Engineer: The target is a bacterial DUF4129 domain-containing protein, or possibly one domain of it: MWILTTIGFFSIVQKPRQSGLTIRSRVATDLDRLRTTYLPTLSATVAGAGTDYPYRATVGREEFALALAQIARDITYANFKGEVARRHGHERERTYSKVWGVLQELEGGSS

The starting binder is a nanobody, numbered sequentially rather than by an antibody scheme: QVQLQESGGGLVQPGGSLRLSCAASGSGFRVKFWGWYRQDPGKGRELVALISEYGDAAYAGSVKGRFTISRDNAKNTVYLEMSSLKPEDTAVYYCNALAKFEDGVPANFWGQGTQVTVSS

A model of the two together, with the target as the first chain:
Amino acid sequence: MWILTTIGFFSIVQKPRQSGLTIRSRVATDLDRLRTTYLPTLSATVAGAGTDYPYRATVGREEFALALAQIARDITYANFKGEVARRHGHERERTYSKVWGVLQELEGGSS
Amino acid sequence: QVQLQESGGGLVQPGGSLRLSCAASGSGFRVKFWGWYRQDPGKGRELVALISEYGDAAYAGSVKGRFTISRDNAKNTVYLEMSSLKPEDTAVYYCNALAKFEDGVPANFWGQGTQVTVSS
Repeated sequence: MWILTTIGFFSIVQKPRQSGLTIRSRVATDLDRLRTTYLPTLSATVAGAGTDYPYRATVGREEFALALAQIARDITYANFKGEVARRHGHERERTYSKVWGVLQELEGGSS
Repeated sequence: QVQLQESGGGLVQPGGSLRLSCAASGSGFRVKFWGWYRQDPGKGRELVALISEYGDAAYAGSVKGRFTISRDNAKNTVYLEMSSLKPEDTAVYYCNALAKFEDGVPANFWGQGTQVTVSS
């Protein structure tokens, strides 16, 4: 699963024989923010251990499901990109705007 | 400053019940998540239960169906109802609060721990 949130961008997978989940990020501070705002049980961030993502941590399945529910309940913004700019600045907001632009190709008219 | 005060630990026989309580003192915050953790000597702390500000709960597999976490927001208090207690539940139990202050900066607070001993 990929999630784009006001907390950060995360990739979530279950590795072979893992009972819990691996949460991966492009930016270490995204995992730190996730830990301090929604996932107090998220393990310490490990750098440089992955092939696709530079940062990872692990968490239990039930704890992650609870965190997703709380992220959803906390939505109070009318504009996602505006809230990202307010919390994290214009560089992060510009990056997310490029993702929005690429995803317009899903409208069936993309070249 | 937030302070957490735990109570309700003690000695109980296998199959018995205990109720742990933890109250937060101070002002200018709300508790986003309450948690109960436990620690055996020589091991790391493990999650026992979590409860969100919306009342949604998560449990460790080892306690699911036996323990119930609840919160009273008016009292700034979290509870752990423990039933069908087993010797392997023997540990120091810590309460945890992830608090959000009026300035929006979240912080974690920990209690001092309360001993639970399950022994015949």

Where do they meet?

Analyst: On a mostly helical surface of the target, comprising Thr36 to Thr41 and a stretch from Glu62 to Asp74. The nanobody uses all three CDR loops and some framework. All structures and binding changes here come from a prediction model and its score, with no laboratory measurement.

Engineer: The first candidate combines Leu50→Phe, Tyr54→Ser and Tyr59→Trp in CDR2. Leu50 rests on target Leu66, Tyr54 contacts target Gln70, Arg73 and Asp74, and Tyr59 grazes target Glu62. What happens?

Analyst: It is far inferior by the score, with no reliable binding arrangement. Losing the tyrosine's ring and hydrogen bond to target Asp74 could matter, as could added bulk, but the effects cannot be separated.

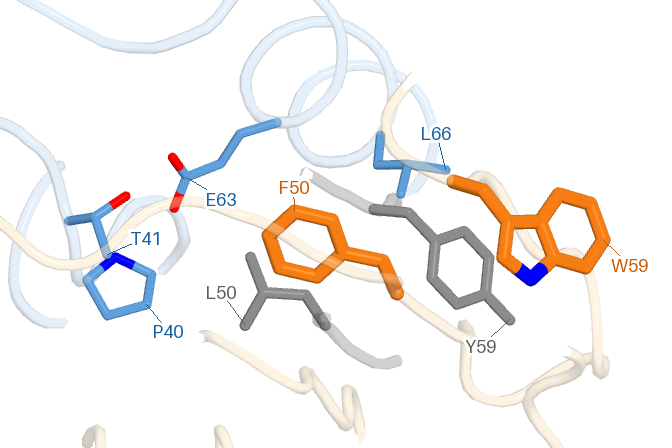
Leu50→Phe and Tyr59→Trp near target Pro40, Thr41, Glu63 and Leu66, with old side chains gray, new ones orange and target residues blue. Dashes in these pictures mark polar contacts in a single prediction; the discussion ignores those that don't recur across predictions.

Engineer: What about Leu50→Ile and Tyr59→Phe, with Pro106→Asn in CDR3, where the proline only brushes target Thr36?

Analyst: Together they are predicted to improve binding, and this becomes the parent sequence, the best so far and the base for further replacements. Ile50 reaches target Pro40 as well as Leu66, Phe59 makes no consistent contact, and Asn106 skims target Thr36 and Thr37. No single replacement can take the credit.

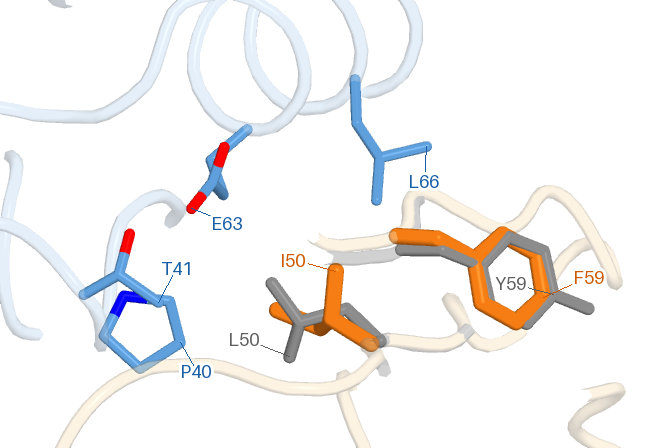
Leu50→Ile and Tyr59→Phe near target Pro40, Thr41, Glu63 and Leu66.

Engineer: Next are Lys32→Arg in CDR1, Ser52→Thr in CDR2 and Asn106→Val. Lys32 hydrogen-bonds to the backbone of target Thr37, Ser52 to target Gln70, and Asn106 has those light contacts.

Analyst: This candidate is predicted to impair binding severely, and the model cannot place it with confidence. There are no dependable contacts to show which replacement is responsible.

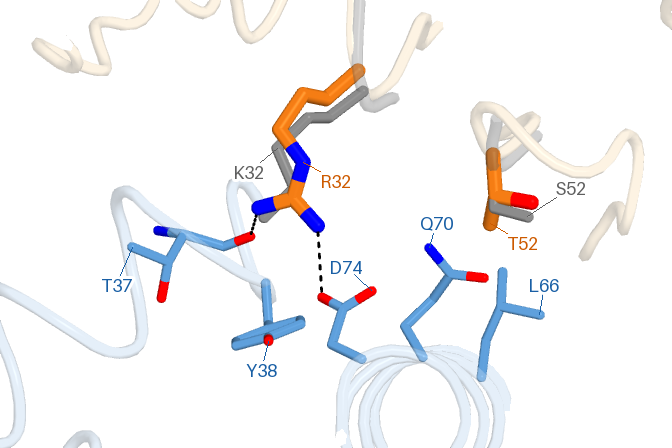
Lys32→Arg and Ser52→Thr near target Thr37, Tyr38, Gln70 and Asp74.

Engineer: In CDR1, Phe33 lies against target Tyr38, Pro40, Leu66 and Gln70. How does Phe33→Leu fare?

Analyst: It is far superior by the score and joins the parent sequence. Leu33 keeps only the Pro40 contact, and binder Ser52 loses its hydrogen bond to target Gln70. However, binder Leu47, Ile50 and Tyr54 gain packing against target Glu62, Glu63 and Asp74, respectively. The smaller side chain may let the whole face settle more comfortably.

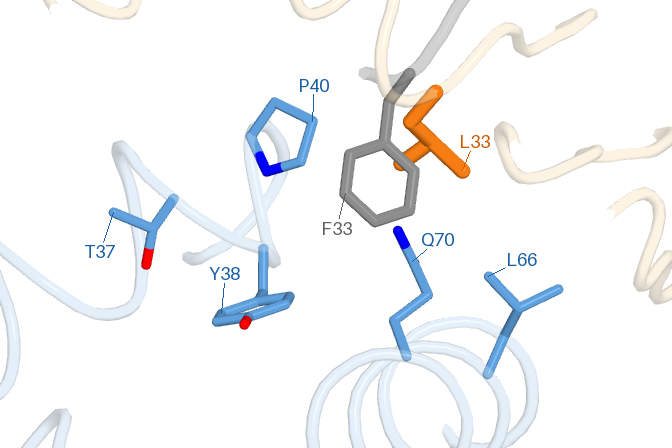
Phe33→Leu among target Tyr38, Pro40, Leu66 and Gln70.

Engineer: And Leu98→Asn? That CDR3 leucine sits against target Tyr38 and Pro40.

Analyst: Predicted binding is greatly impaired. Asn98 hydrogen-bonds to the backbone of target Thr36 but gives up the leucine's packing, and binder Lys32 trades its bond to target Thr37 for a salt bridge with Asp74. A polar amide is probably a poor cover for those two rings.

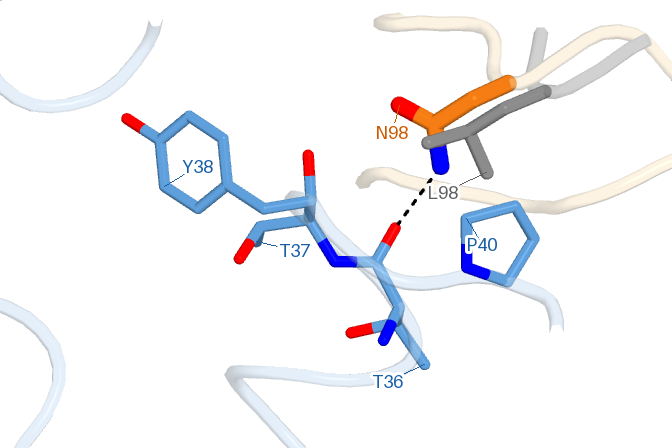
Leu98→Asn beside target Thr36, Thr37, Tyr38 and Pro40.

Engineer: Consider Ile50→Gly, Tyr54→Met and Asn96→Gly. Ile50 meets target Glu63 and Leu66, Tyr54 lies along target Arg73 and hydrogen-bonds to Asp74, and Asn96 in CDR3 just reaches target Pro40.

Analyst: By the score it is far inferior, and no trustworthy complex emerges. Glycine removes side-chain packing and loosens the backbone, while methionine lacks tyrosine's hydroxyl. Any of these could contribute.

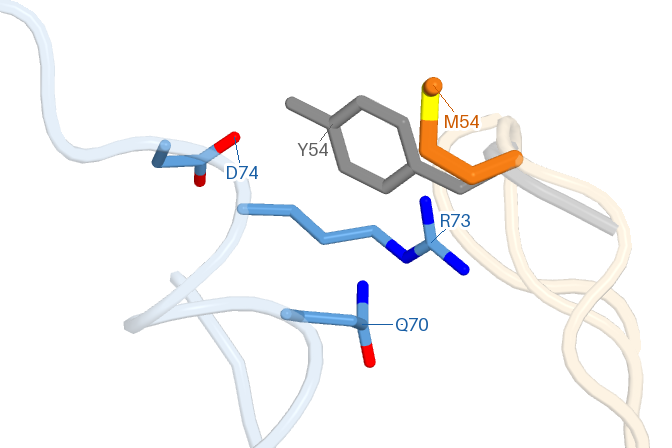
Tyr54→Met, laid onto the parent sequence's pose, near target Gln70, Arg73 and Asp74.

Engineer: What does Lys32→Arg do alone? The lysine still bonds to the backbone of target Thr37.

Analyst: It is predicted to improve binding and is carried into the parent sequence. Arg32 keeps that bond and adds a salt bridge with target Asp74, which lysine makes only in some designs, including the starting one. Arginine's broad charged group probably serves both partners more easily. Its earlier showing may reflect the accompanying replacements, or the phenylalanine then at binder position 33.

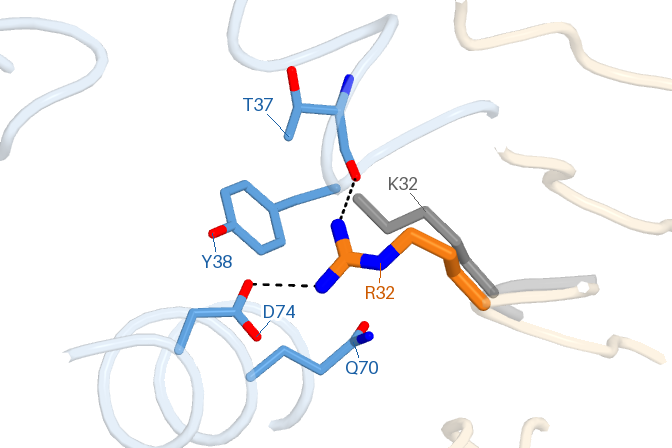
Lys32→Arg near target Thr37, Tyr38, Gln70 and Asp74.

Engineer: Now Asp56→Met, Ala58→Ser and Phe59→Tyr, all in CDR2. Asp56 forms a salt bridge with target Arg73. The other two are marginally in touch with target Glu62, and Ala58 also with Leu66.

Analyst: The combination is inferior by the score. Met56 packs against target Leu66, Ala69 and Arg73, Ser58 hydrogen-bonds to target Glu62, and Tyr59 stays peripheral. These gains may not repay the lost salt bridge, though this candidate alone cannot establish that.

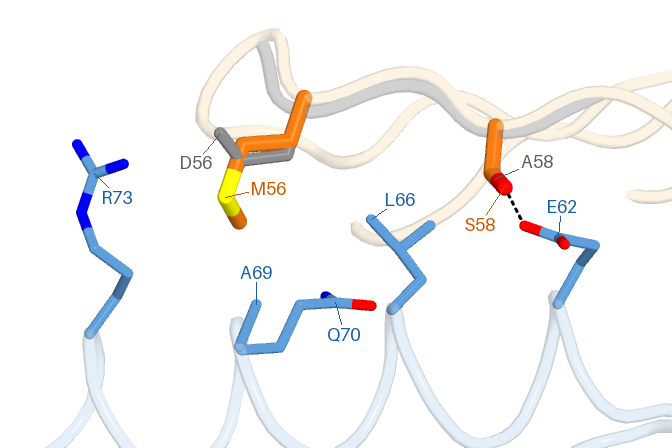
Asp56→Met and Ala58→Ser near target Glu62, Leu66, Ala69 and Arg73.

Engineer: Asn108 in CDR3 leans on target Pro40. What comes of Asn108→Arg?

Analyst: The replacement is predicted to impair binding. Arg108 keeps the packing and adds a hydrogen bond to that proline's backbone, while binder Tyr54 loses its packing against target Asp74. The long side chain might shift the nanobody, but the local contacts do not explain the decline.

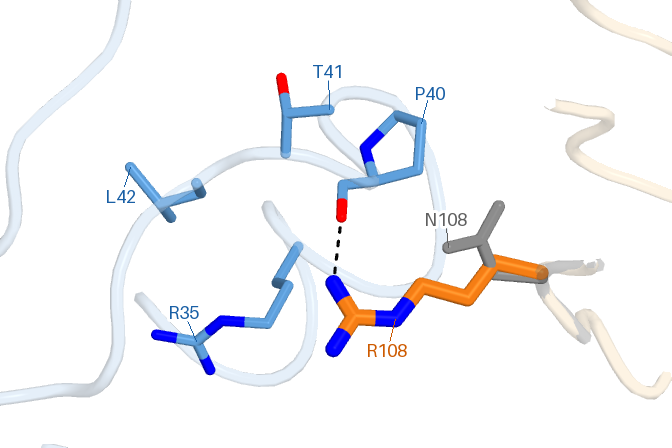
Asn108→Arg near target Arg35, Pro40, Thr41 and Leu42.

Engineer: Take Leu33→Trp, Ser52→Tyr and Tyr54→Gln together. Leu33 touches target Pro40, Ser52 touches target Gln70, and Tyr54 engages target Arg73 and Asp74.

Analyst: That candidate is far inferior by the score, with its position on the target left uncertain. Crowding by tryptophan would fit the preference for leucine over phenylalanine at binder position 33, but the other two replacements are suspects as well.

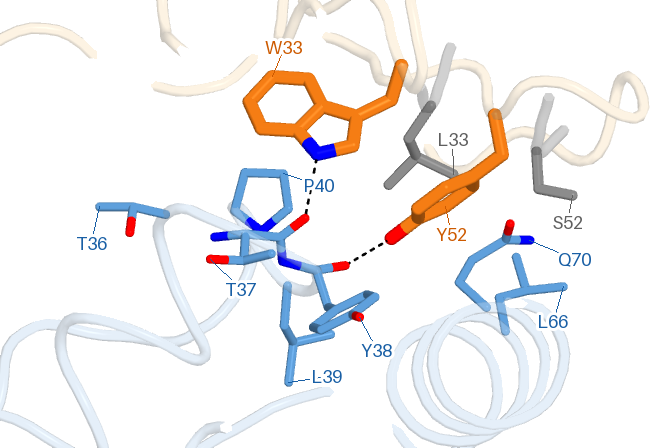
Leu33→Trp and Ser52→Tyr near target Tyr38, Pro40, Leu66 and Gln70.

Engineer: How about Arg32→Gln, where the arginine links the backbone of target Thr37 with Asp74?

Analyst: A large impairment of binding is predicted. Gln32 touches target Gln70 and hydrogen-bonds to Asp74, but the salt bridge and backbone bond are gone. Binder Leu33 also moves from target Pro40 to Gln70. Glutamine is shorter and neutral, which suggests this position needs reach and positive charge.

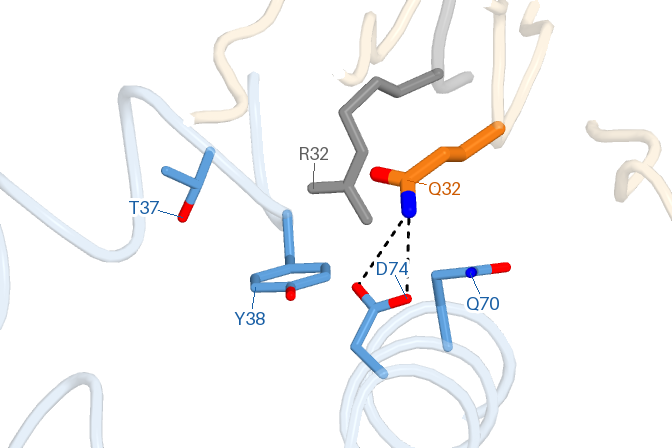
Arg32→Gln near target Thr37, Tyr38, Gln70 and Asp74.

Engineer: Ile50 packs against target Glu63 and Leu66. What does Ile50→Leu, restoring the starting residue, give?

Analyst: The two are comparable by the score, so the parent sequence keeps isoleucine. Leu50 contacts the same residues. Branching seems unimportant here, which casts doubt on isoleucine as the source of the earlier three-replacement gain.

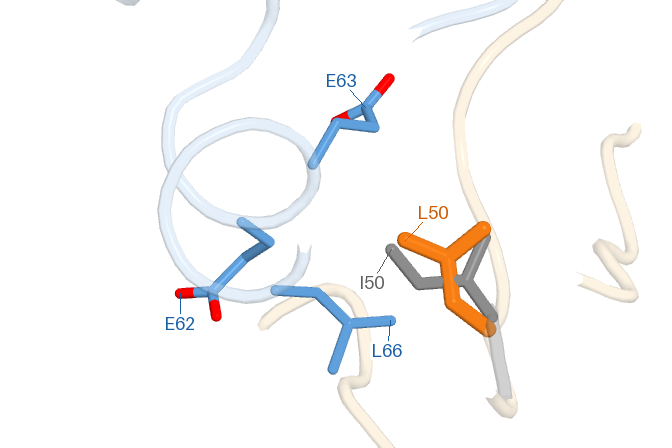
Ile50→Leu beside target Glu62, Glu63 and Leu66.

Engineer: And Asn108→Ser, at the residue resting on target Pro40?

Analyst: Predicted binding is essentially unchanged, and asparagine stays. Ser108 makes only faint contact with the proline, so this packing probably contributes little. The position appears to tolerate small polar residues better than arginine.

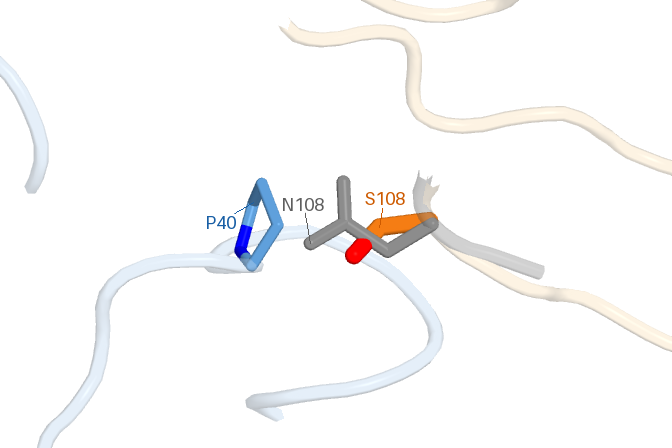
Asn108→Ser beside target Pro40.

Engineer: Asp56 pairs with target Arg73. What is the verdict on Asp56→Ser?

Analyst: It is predicted to impair binding. Ser56 loses the salt bridge and merely grazes target Leu66 and Arg73. With the methionine-bearing candidate also inferior, the likeliest reading is that Arg73 favors a negatively charged partner.

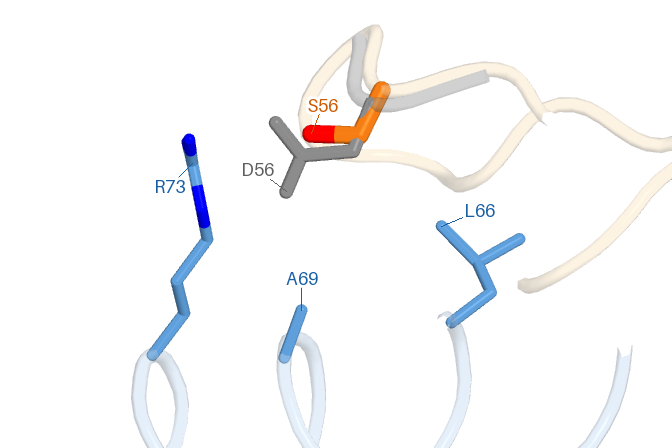
Asp56→Ser near target Leu66, Ala69 and Arg73.

Engineer: What about Leu98→Ile, at the leucine covering target Tyr38 and Pro40?

Analyst: Isoleucine is inferior by the score. It keeps both contacts and adds target Thr37, but in the binder's framework, Tyr37 loses a hydrogen bond to target Glu63 and Leu47 loses contact with target Glu62. Branching nearer the backbone may change how the nanobody sits. Considering asparagine too, both shape and hydrophobicity seem to matter.

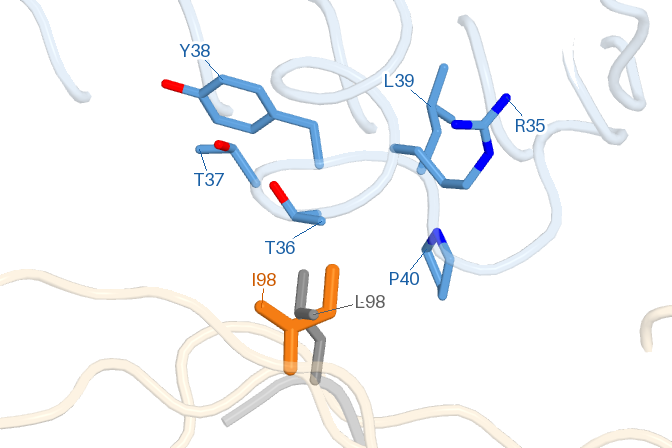
Leu98→Ile near target Thr36, Thr37, Tyr38 and Pro40.

Engineer: How does Ile50→Met compare, at the position against target Glu63 and Leu66?

Analyst: It is about level by the score, leaving the parent sequence as it is. Met50 keeps both contacts, suggesting that various medium-sized hydrophobic side chains fit. The same two framework contacts disappear as with Leu98→Ile, so their loss alone probably does not explain that candidate's decline.

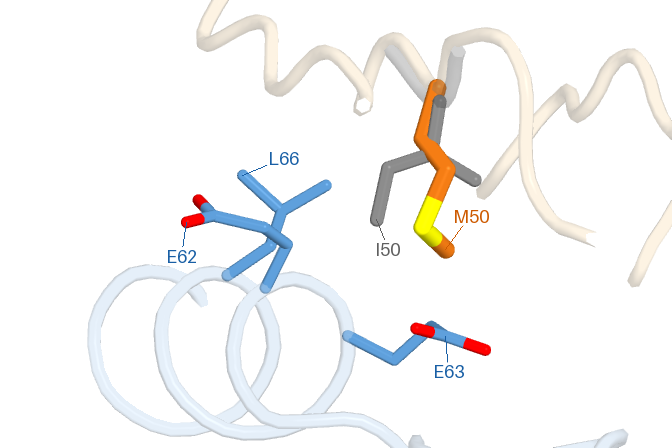
Ile50→Met beside target Glu62, Glu63 and Leu66.

Engineer: Which design is best overall?

Analyst: The one carrying Lys32→Arg, Phe33→Leu, Leu50→Ile, Tyr59→Phe and Pro106→Asn. It is far superior to the start by the score, and its interface is modelled with confidence: QVQLQESGGGLVQPGGSLRLSCAASGSGFRVRLWGWYRQDPGKGRELVAIISEYGDAAFAGSVKGRFTISRDNAKNTVYLEMSSLKPEDTAVYYCNALAKFEDGVNANFWGQGTQVTVSS

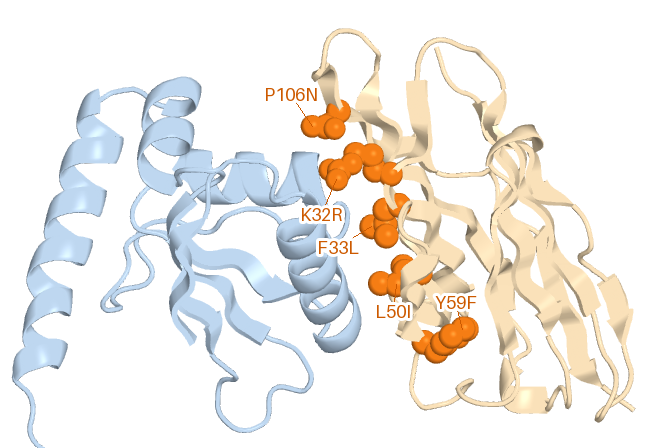
The whole final complex, with the target pale blue, the binder pale orange and side chains that differ from the start as orange spheres.

Engineer: So what does this target want from a binder?

Analyst: The predictions favor positive charge at binder position 32, preferably arginine, spanning the target's Thr37 backbone and Asp74, and aspartate at 56 opposite target Arg73. They favor leucine at 33 and 98 around target Pro40, and isoleucine, leucine or methionine at 50 against target Glu63 and Leu66. Binder Tyr54, against target Arg73 and Asp74, and Ser52, against target Gln70, look worth keeping, though they are only ever replaced in combinations.

On the same evidence, avoid neutral residues at binder positions 32 and 56, aromatic bulk at 33, asparagine or isoleucine at 98, and arginine at 108. Additional contacts alone do not reliably improve predicted binding, which seems to depend on matched charges and hydrophobic side chains of suitable size and shape.